Target, the probable chemoreceptor glutamine deamidase CheD from Desulfuromonas: MRPDLQDLPKVYLNPGDLHTTDRPKVIETVLGSCVAVTLFSPATGHAAMCHAMLPSGPKGQFRYVDAAIQHMIEDLRRKGVQPSRLIAKLFGGADMFSALRNATPARFPVGESNMVRARQILEQHRIEVRSYDTGGLHGRKVVFFTDTGQVYVKRLQRRSEEMKLILPYLDEVKNG

Starting binder, a nanobody: EVQLVESGGGLVQAGGSLRLSCVASGITVETAYLAWYRQPPGNERDWVATIFSRYTYYADSVKGRFTVSRDNAKNTLYLQMNSLEPEDTATYYCWDDFRQIWGQGTLVTVSS

Computed backbone of the complex, before any changes:
């Protein structure tokens, strides 16, 4: 994994944050049921990333998946980047509460709903989801290198004192 | 700046009751996705209870005995534990899913 080997400016995304850039940066976040979407234009070097918490909400409120993705697309379009030429990658949407399978009342599926909404918005704009690491029972640390468009993912263990090194994902995930 | 602090743990006899508190700062408890976990000695952390919006959920092992709640004015999450058993002995942790942060933990020991 390369996230600690580059001396590029770093940006950390808290829940509800969003960042767009045309300069090389390292953009980082951690995710549970939240989702992160990366957008990258290989031809121009423009990039964006968001960290959203809930699937749908008012325009301009980036804690919502649909609002955050729509804003990134509009922002990049204003900079001359057509949405159909963007590459998206999608991360998060975990369900850390796996024991909820027998829950009463039935669980509201925050992670699943976020992932479904993210895919819906990207599909509406004809943006390819090139790779993803979504769902499951574990949190994720995500590191986006905007100079190359590469995204690295480390899956977090429930034992916070033991960090398991997980091999980086390539730019594509074959078993989507 | 963003912090979860648990308190209220201690030694209690089997069959007894105890209420744990988790005070949040930098997080609004009312809109957060919060949970209690516990870590028995020598074991992994196990999920106990979750609160989100008006919904609460419980692990089968604690259902009917434990109640999760919050006080939005005090920005505090609670876990009321009744009918405690020796198997409930653990360090109890407060958890915020959106920010992926843990509290420091509070030890509960249930003796027979």
């Amino acid at each position: 994994m390369r996230p600690d080997l580059q001396d590029l400016p770093k940006v950390y995304l808290n829940p509800g944050d969003l960042h767009t850039t045309d300069r090389p940066k390292v953009i980082e976040t951690v995710l549970g049921s939240c989702v992160a979407v990366t957008l990258f234009s290989p031809a121009t070097g423009h990039a964006a990333m968001c960290h959203a918490m809930l699937p749908s909400g008012p325009k301009g409120q980036f804690r919502y998946v649909d609002a955050a993705i729509q804003h990134m697309i509009e922002d990049l379009r204003r900079k001359g980047v057509q949405p159909s030429r963007l590459i998206a990658k999608l991360f998060g949407g975990a369900d850390m509460f796996s024991a909820l399978r027998n829950a009463t009342p039935a669980r509201f599926p925050v992670g699943e709903s976020n992932m479904v909404r993210a895919r819906q918005i990207l599909e509406q704009h004809r943006i390819e989801v090139r790779s993803y690491d979504t769902g499951g029972l574990h949190g994720r640390k995500v590191v986006f290198f905007t100079d190359t468009g590469q995204v690295y993912v480390k899956r977090l263990q429930r034992r916070s004192e033991e960090m398991k090194l997980i091999l980086p994902y390539l730019d594509e995930v074959k078993n989507g | 700046e963003v912090q979860l602090v648990e308190s209220g743990g201690g030694l209690v006899q089997a069959g007894g009751s105890l209420r744990l508190s988790c005070v949040a700062s930098g997080i609004t408890v009312e809109t957060a996705y919060l949970a209690w976990y516990r870590q028995p000695p020598g074991n992994e952390r196990d999920w106990v209870a979750t609160i989100f919006s008006r919904y609460t959920y419980y692990a089968d092992s604690v259902k009917g005995r434990f109640t999760v709640s919050r006080d939005n004015a005090k920005n505090t999450l609670y876990l009321q534990m009744n009918s405690l058993e020796p198997e409930d002995t653990a360090t109890y942790y407060c958890w915020d899913d959106f920010r992926q942060i843990w509290g420091q933990g509070t030890l509960v020991t249930v003796s027979s």

The site consists largely of target loops, including Gly32 to Cys34, Met53 and Leu54, and the stretch from Met96 to Phe108. The nanobody meets them with its three CDR loops and part of its framework. Its residues are numbered sequentially, without an antibody scheme.

Every structure and binding effect described here is computed, not measured. Each mutant is compared with the parent sequence, the best design up to that point.

## Ala35Trp

The binder's Ala35, in CDR1, lies against target Phe97. Changing it to tryptophan decreases the predicted affinity. No reliable pose emerges, and the indole is probably too large for the space beside the target's ring.

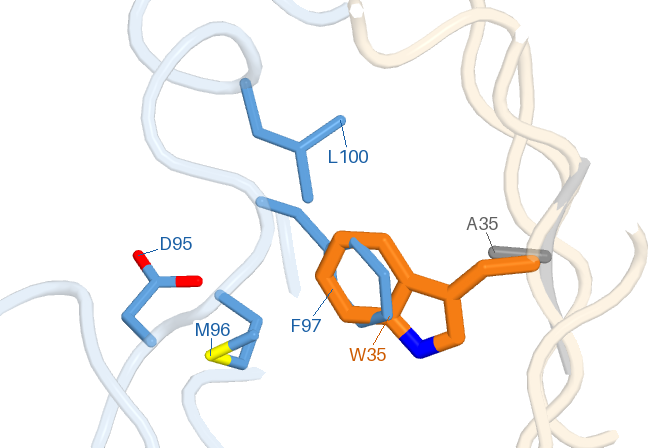
Ala35Trp overlaid on the parent pose near target Met96 and Phe97, with the old side chain gray, the new one orange and target residues blue. Here and below, any dashes link polar atoms that lie close in one sampled model; the discussion ignores those that don't recur across predictions.

## Gln100Asn

In CDR3, Gln100 runs along target Val30, Leu31 and Gly32. In the model, Gln100Asn appears to compromise binding severely, leaving the pose uncertain. Losing a methylene may shorten the reach and bring the polar amide against a mostly nonpolar surface.

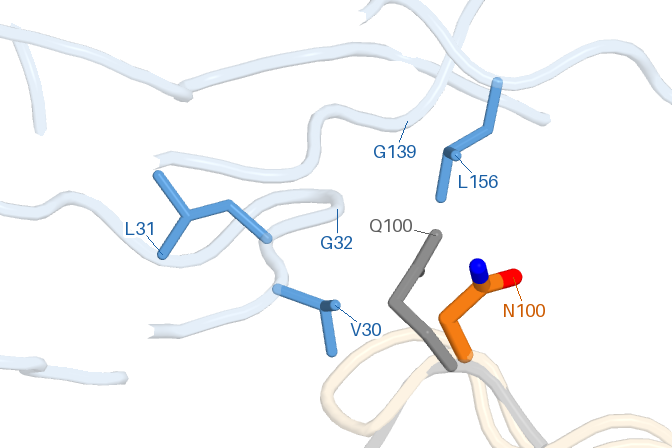
Gln100Asn overlaid on the parent pose, with target Val30, Leu31 and Gly32.

## Thr50Tyr

Thr50 of CDR2 also touches target Phe97. The Thr50Tyr mutant is expected to bind far worse, and cannot be placed with confidence. A second aromatic ring here probably crowds the target's own.

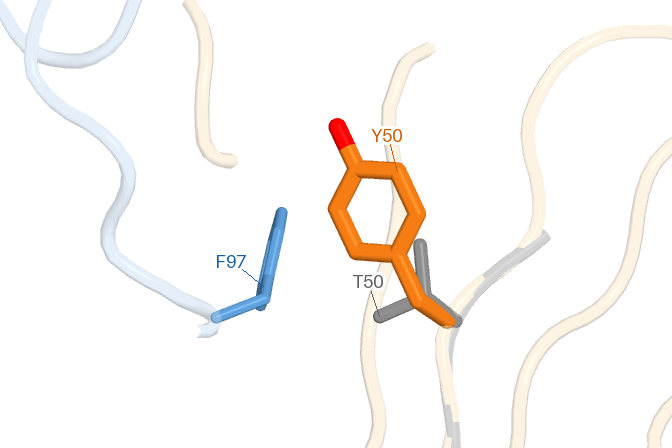
Thr50Tyr overlaid on the parent pose, with target Phe97.

## Phe98Leu

Phe98 of CDR3 rests on target Cys34, Met53 and Leu54. With leucine in its place, the target is predicted to be engaged much less well than by the parent sequence. No dependable pose results. Leucine is hydrophobic too, but may be too small to cover this patch.

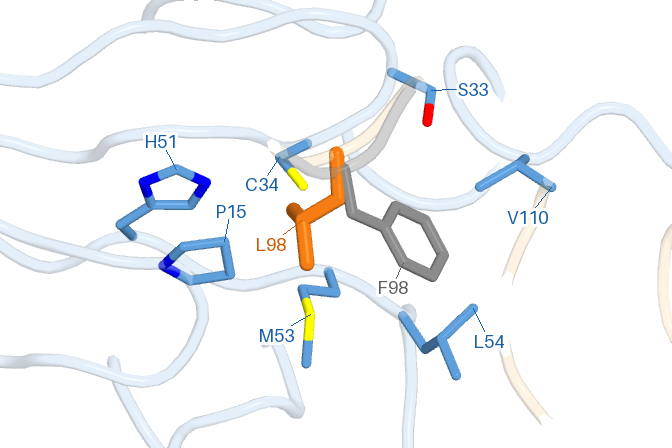
Phe98Leu overlaid on the parent pose, with target Cys34, Met53 and Leu54.

## Tyr33His

The binder's Tyr33, in CDR1, contacts target Ser33, Phe97 and Val110. Tyr33His is predicted to weaken binding greatly, and the pose is unresolved. Imidazole keeps a ring, but is likely too polar for these largely hydrophobic neighbours.

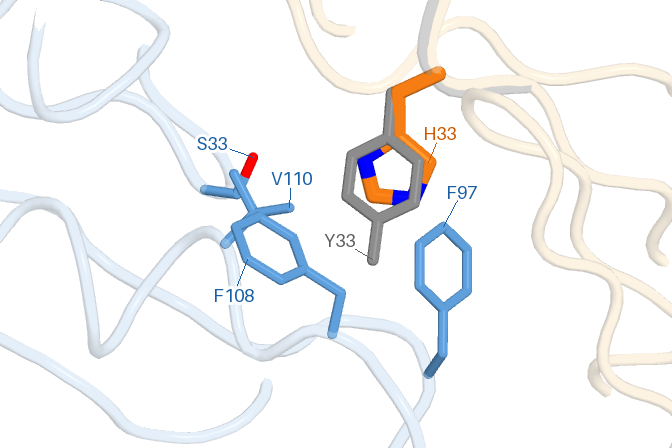
Tyr33His overlaid on the parent pose, with target Ser33, Phe97 and Val110.

## Ala35Ser

This mutation adds a hydroxyl to the binder methyl group that touches target Phe97. Predicted binding suffers badly, with no trustworthy pose. Burying a hydroxyl without a partner is costly, and together with the tryptophan result this suggests a position both tight and nonpolar.

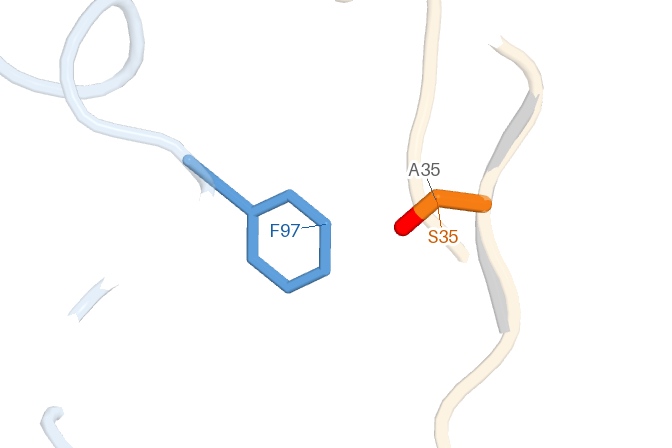
Ala35Ser overlaid on the parent pose, with target Phe97.

## Phe52Leu and Asp97His

Phe52 of CDR2 lies against target Leu54, Phe108 and Val110, while Asp97 of CDR3 hydrogen-bonds to both the backbone and the side chain of target Ser33. Together, Phe52Leu and Asp97His sharply decrease the computed affinity, and no convincing pose is found. Reduced hydrophobic cover or disrupted hydrogen bonds could be responsible, but this mutant cannot separate the two.

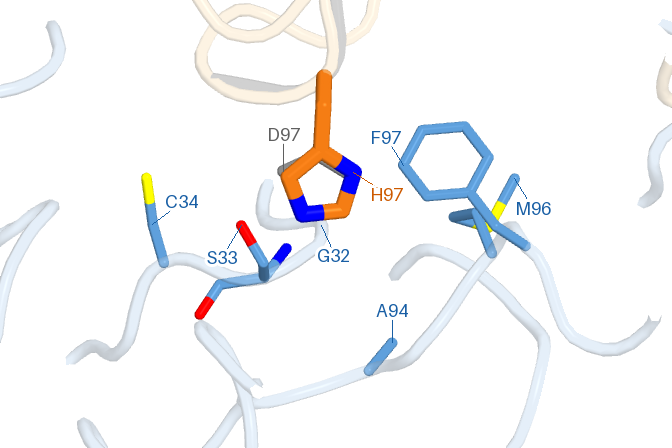
Asp97His overlaid on the parent pose, with target Gly32, Ser33 and Cys34.

## Arg99His

Arg99 of CDR3 leans on target Pro15. Arg99His appears neutral in the calculations, and the parent sequence stays. Histidine touches the same proline, which suggests that this contact does not need arginine's length or charge.

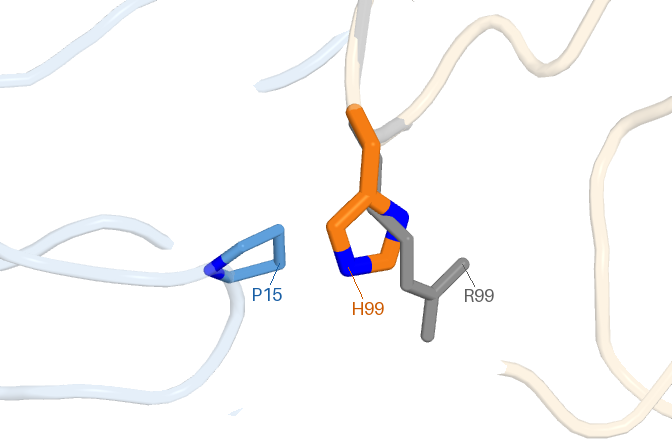
Arg99His beside target Pro15.

## Phe98Ile

Isoleucine replaces the binder ring that covers target Cys34, Met53 and Leu54. This mutant is expected to bind far worse, and its pose is uncertain. With two aliphatic substitutes faring alike, the patch seems to need the breadth of an aromatic face.

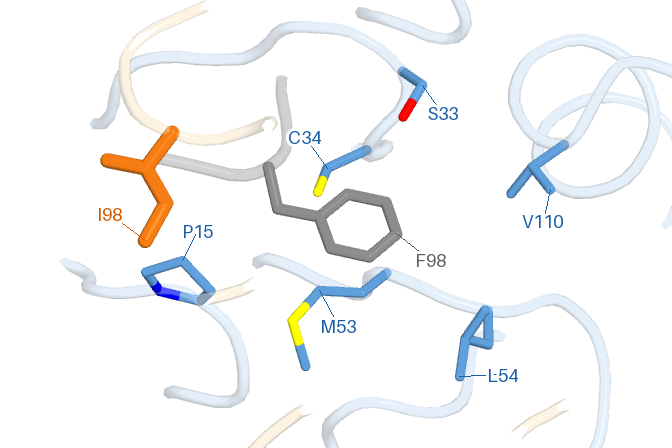
Phe98Ile with target Cys34, Met53 and Leu54.

## Asp97Ser

Here the binder's Asp97, hydrogen-bonded to target Ser33, is mutated alone. With serine in place, modelled engagement falls far below that of the parent sequence. No firm pose remains. A short hydroxyl probably cannot stand in for a carboxylate that accepts bonds from both backbone and side chain.

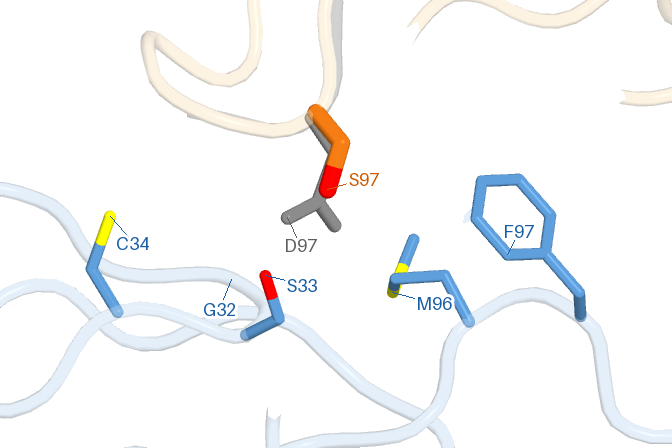
Asp97Ser overlaid on the parent pose, with target Gly32, Ser33 and Cys34.

## Tyr33Leu and Gln100Met

The binder's Tyr33 touches target Ser33, Phe97 and Val110, and its Gln100 follows target Val30 to Gly32. Tyr33Leu with Gln100Met is predicted to strengthen binding, and this mutant becomes the parent sequence.

The pose shifts. Leu33 meets target Phe97 and Phe108, while Met100 keeps glutamine's contacts and adds target Gly139. The binder's framework Asp46 now touches target Ala99 and Leu100, hydrogen-bonding to the latter's backbone. Binder Tyr37, Trp47 and Phe52 lose contact with target Phe97, Leu100 and Val110, respectively. Both new side chains plausibly suit their nonpolar surroundings, but neither can be credited alone.

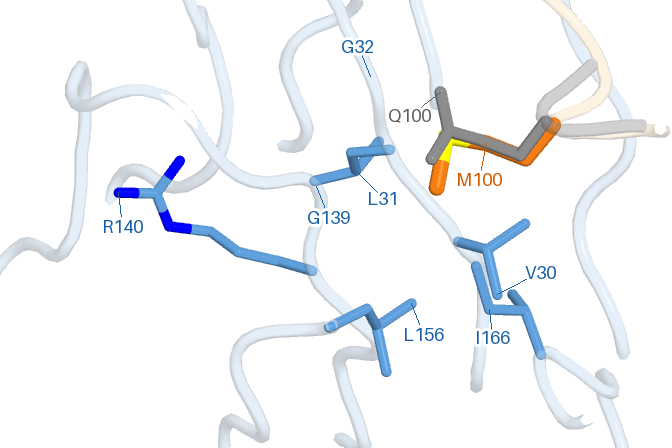
Gln100Met with target Val30, Leu31, Gly32 and Gly139.

## Asp97Trp

In the new parent sequence, Asp97 still hydrogen-bonds to target Ser33 and also touches target Phe97. With Asp97Trp, predicted binding suffers greatly and the pose becomes unreliable. The indole cannot accept those bonds and probably crowds the loop as well.

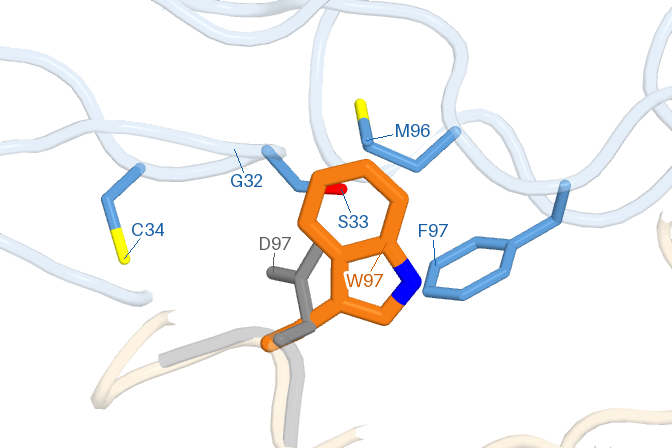
Asp97Trp overlaid on the parent pose, with target Ser33 and Phe97.

## Tyr57Phe

Tyr57 of CDR2 lies along target Arg107 and Phe108. Removing its hydroxyl through Tyr57Phe decreases the predicted affinity. The ring keeps only the Phe108 contact, and binder Asp46 lets go of target Ala99 and Leu100. The hydroxyl may help seat this target loop, although it makes no evident hydrogen bond in the parent complex.

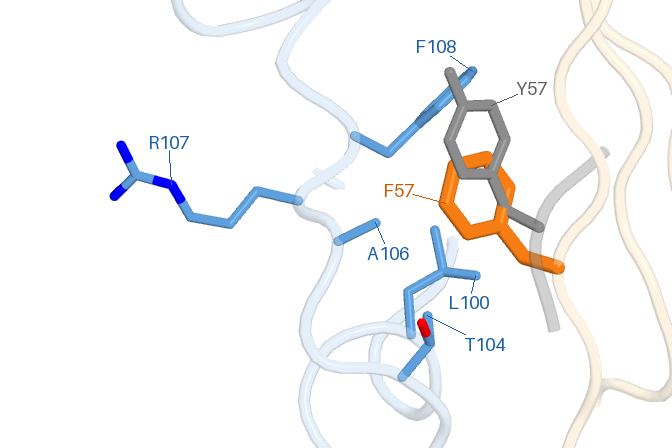
Tyr57Phe with target Ala106, Arg107 and Phe108.

## Thr50Ile

The binder's Thr50, still against target Phe97, becomes isoleucine. The mutation appears to compromise modelled binding. Ile50 touches both Phe97 and Phe108 of the target, while binder Asp46 loses target Ala99 and Leu100. As with tyrosine, extra bulk may displace the loop, so an added contact need not be a gain.

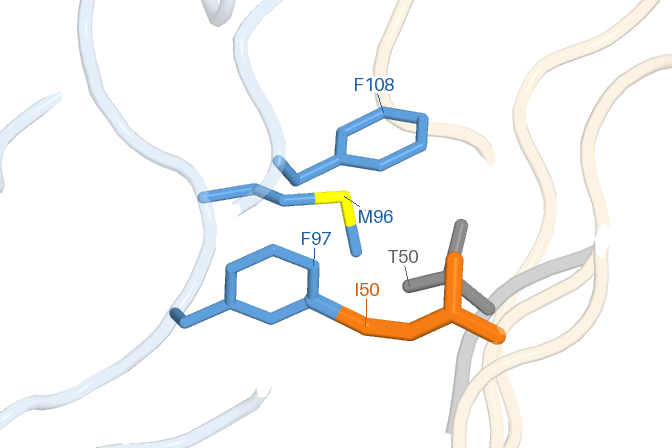
Thr50Ile with target Phe97 and Phe108.

## Thr50Gly

Glycine removes the same binder side chain from beside target Phe97. This mutant is expected to bind about equally well, and the parent sequence keeps threonine. Gly50 only grazes Phe97, but binder Leu33 and Phe52 reach target Val110, and binder Tyr55 reaches target Phe108, perhaps compensating. The same Asp46 contacts disappear again, so their loss alone does not account for the two preceding results.

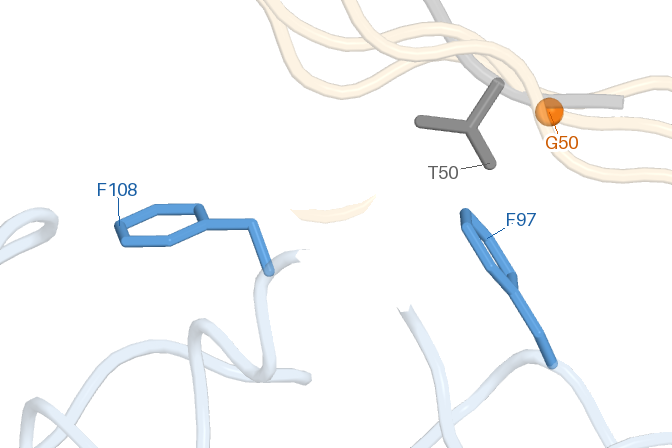
Thr50Gly with target Phe97 and Phe108.

## Tyr55Arg

Tyr55 of CDR2 has no consistent target contact in the parent sequence. With Tyr55Arg in place, the target is predicted to be engaged better, and the mutation is carried forward. Arg55 just brushes target Pro109. Binder Trp47 gains target Ala106 and binder Asp97 gains target Gly32, while binder Tyr57 loses target Arg107 and binder Phe98 loses a contact with target Pro15. These small exchanges do not clearly explain the improvement.

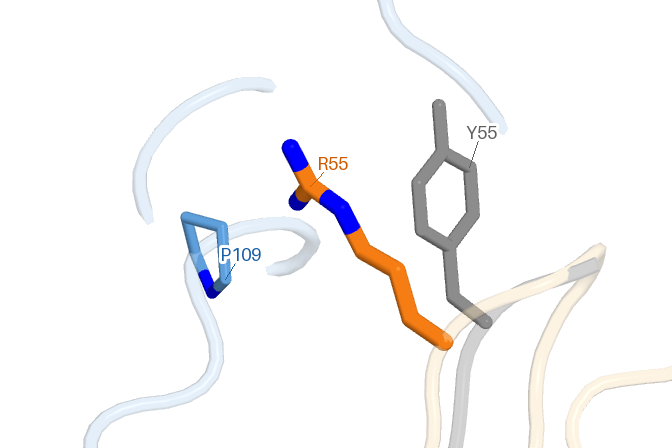
Tyr55Arg beside target Pro109.

## Arg99Tyr

The binder's Arg99, resting on target Pro15, becomes tyrosine. Arg99Tyr is predicted to strengthen binding and joins the parent sequence. Tyr99 covers target Asn14 as well as Pro15, although a salt bridge between binder Glu44 and target Arg159 is lost. Aromatic rings pair well with proline, and tyrosine's greater size may supply the coverage that histidine lacks.

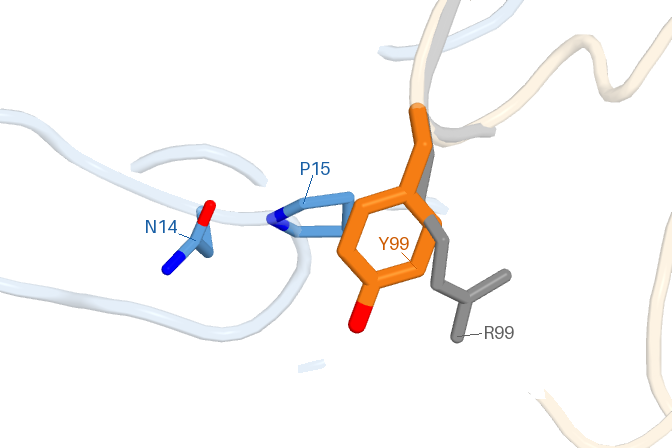
Arg99Tyr with target Asn14 and Pro15.

## Leu33Asp

The binder's Leu33 sits against target Phe97 and Phe108. With aspartate there, predicted binding suffers severely, and no credible pose is found. The shape is similar, but burying a charge between two phenyl rings is probably costly, in keeping with the histidine result.

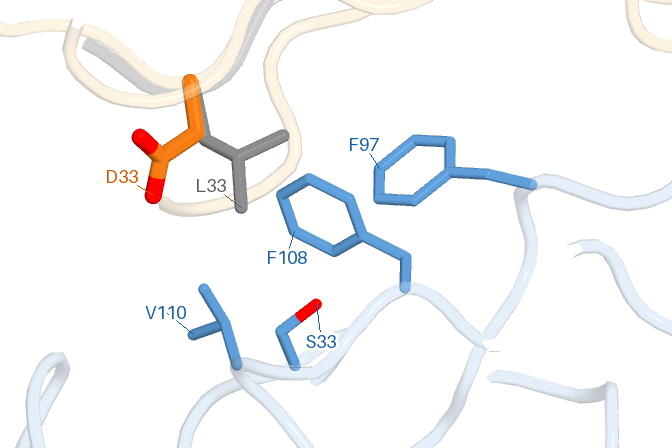
Leu33Asp overlaid on the parent pose, with target Phe97 and Phe108.

## What the target favors

The best design carries Tyr33Leu, Tyr55Arg, Arg99Tyr and Gln100Met. It is predicted to bind far better than the starting nanobody, with moderate confidence in the modelled interface.

Final sequence: EVQLVESGGGLVQAGGSLRLSCVASGITVETALLAWYRQPPGNERDWVATIFSRRTYYADSVKGRFTVSRDNAKNTLYLQMNSLEPEDTATYYCWDDFYMIWGQGTLVTVSS

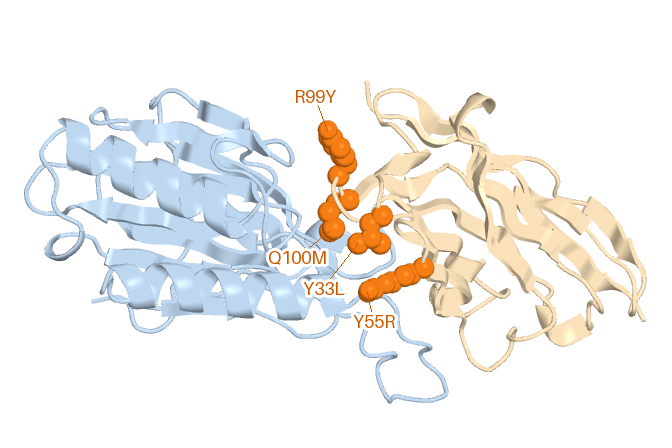
The final complex, with the target pale blue, the binder pale orange and the mutated side chains as orange spheres.

Around target Phe97 and Phe108, the predictions favor a close, nonpolar fit: leucine at binder position 33, alanine at 35, and a residue no larger than threonine at 50. They also favor keeping the binder's Tyr57 against target Phe108. Binder Phe52 lies in the same hydrophobic region, though it is never mutated alone. Arginine is preferred to tyrosine at binder position 55, for unclear reasons.

In CDR3, the predictions favor Asp97 to hydrogen-bond with target Ser33, Phe98 to cover target Cys34 and Met53, and Tyr99 over target Asn14 and Pro15. Binder position 100 seems to need a long side chain along target Val30 to Gly32, with methionine supported only in combination with Leu33.

The changes predicted to be worth avoiding in the binder are histidine or aspartate at 33, a hydroxyl at 35, added bulk at 35 or 50, loss of the Tyr57 hydroxyl or the Asp97 carboxylate, leucine or isoleucine at 98, and shortening at 100.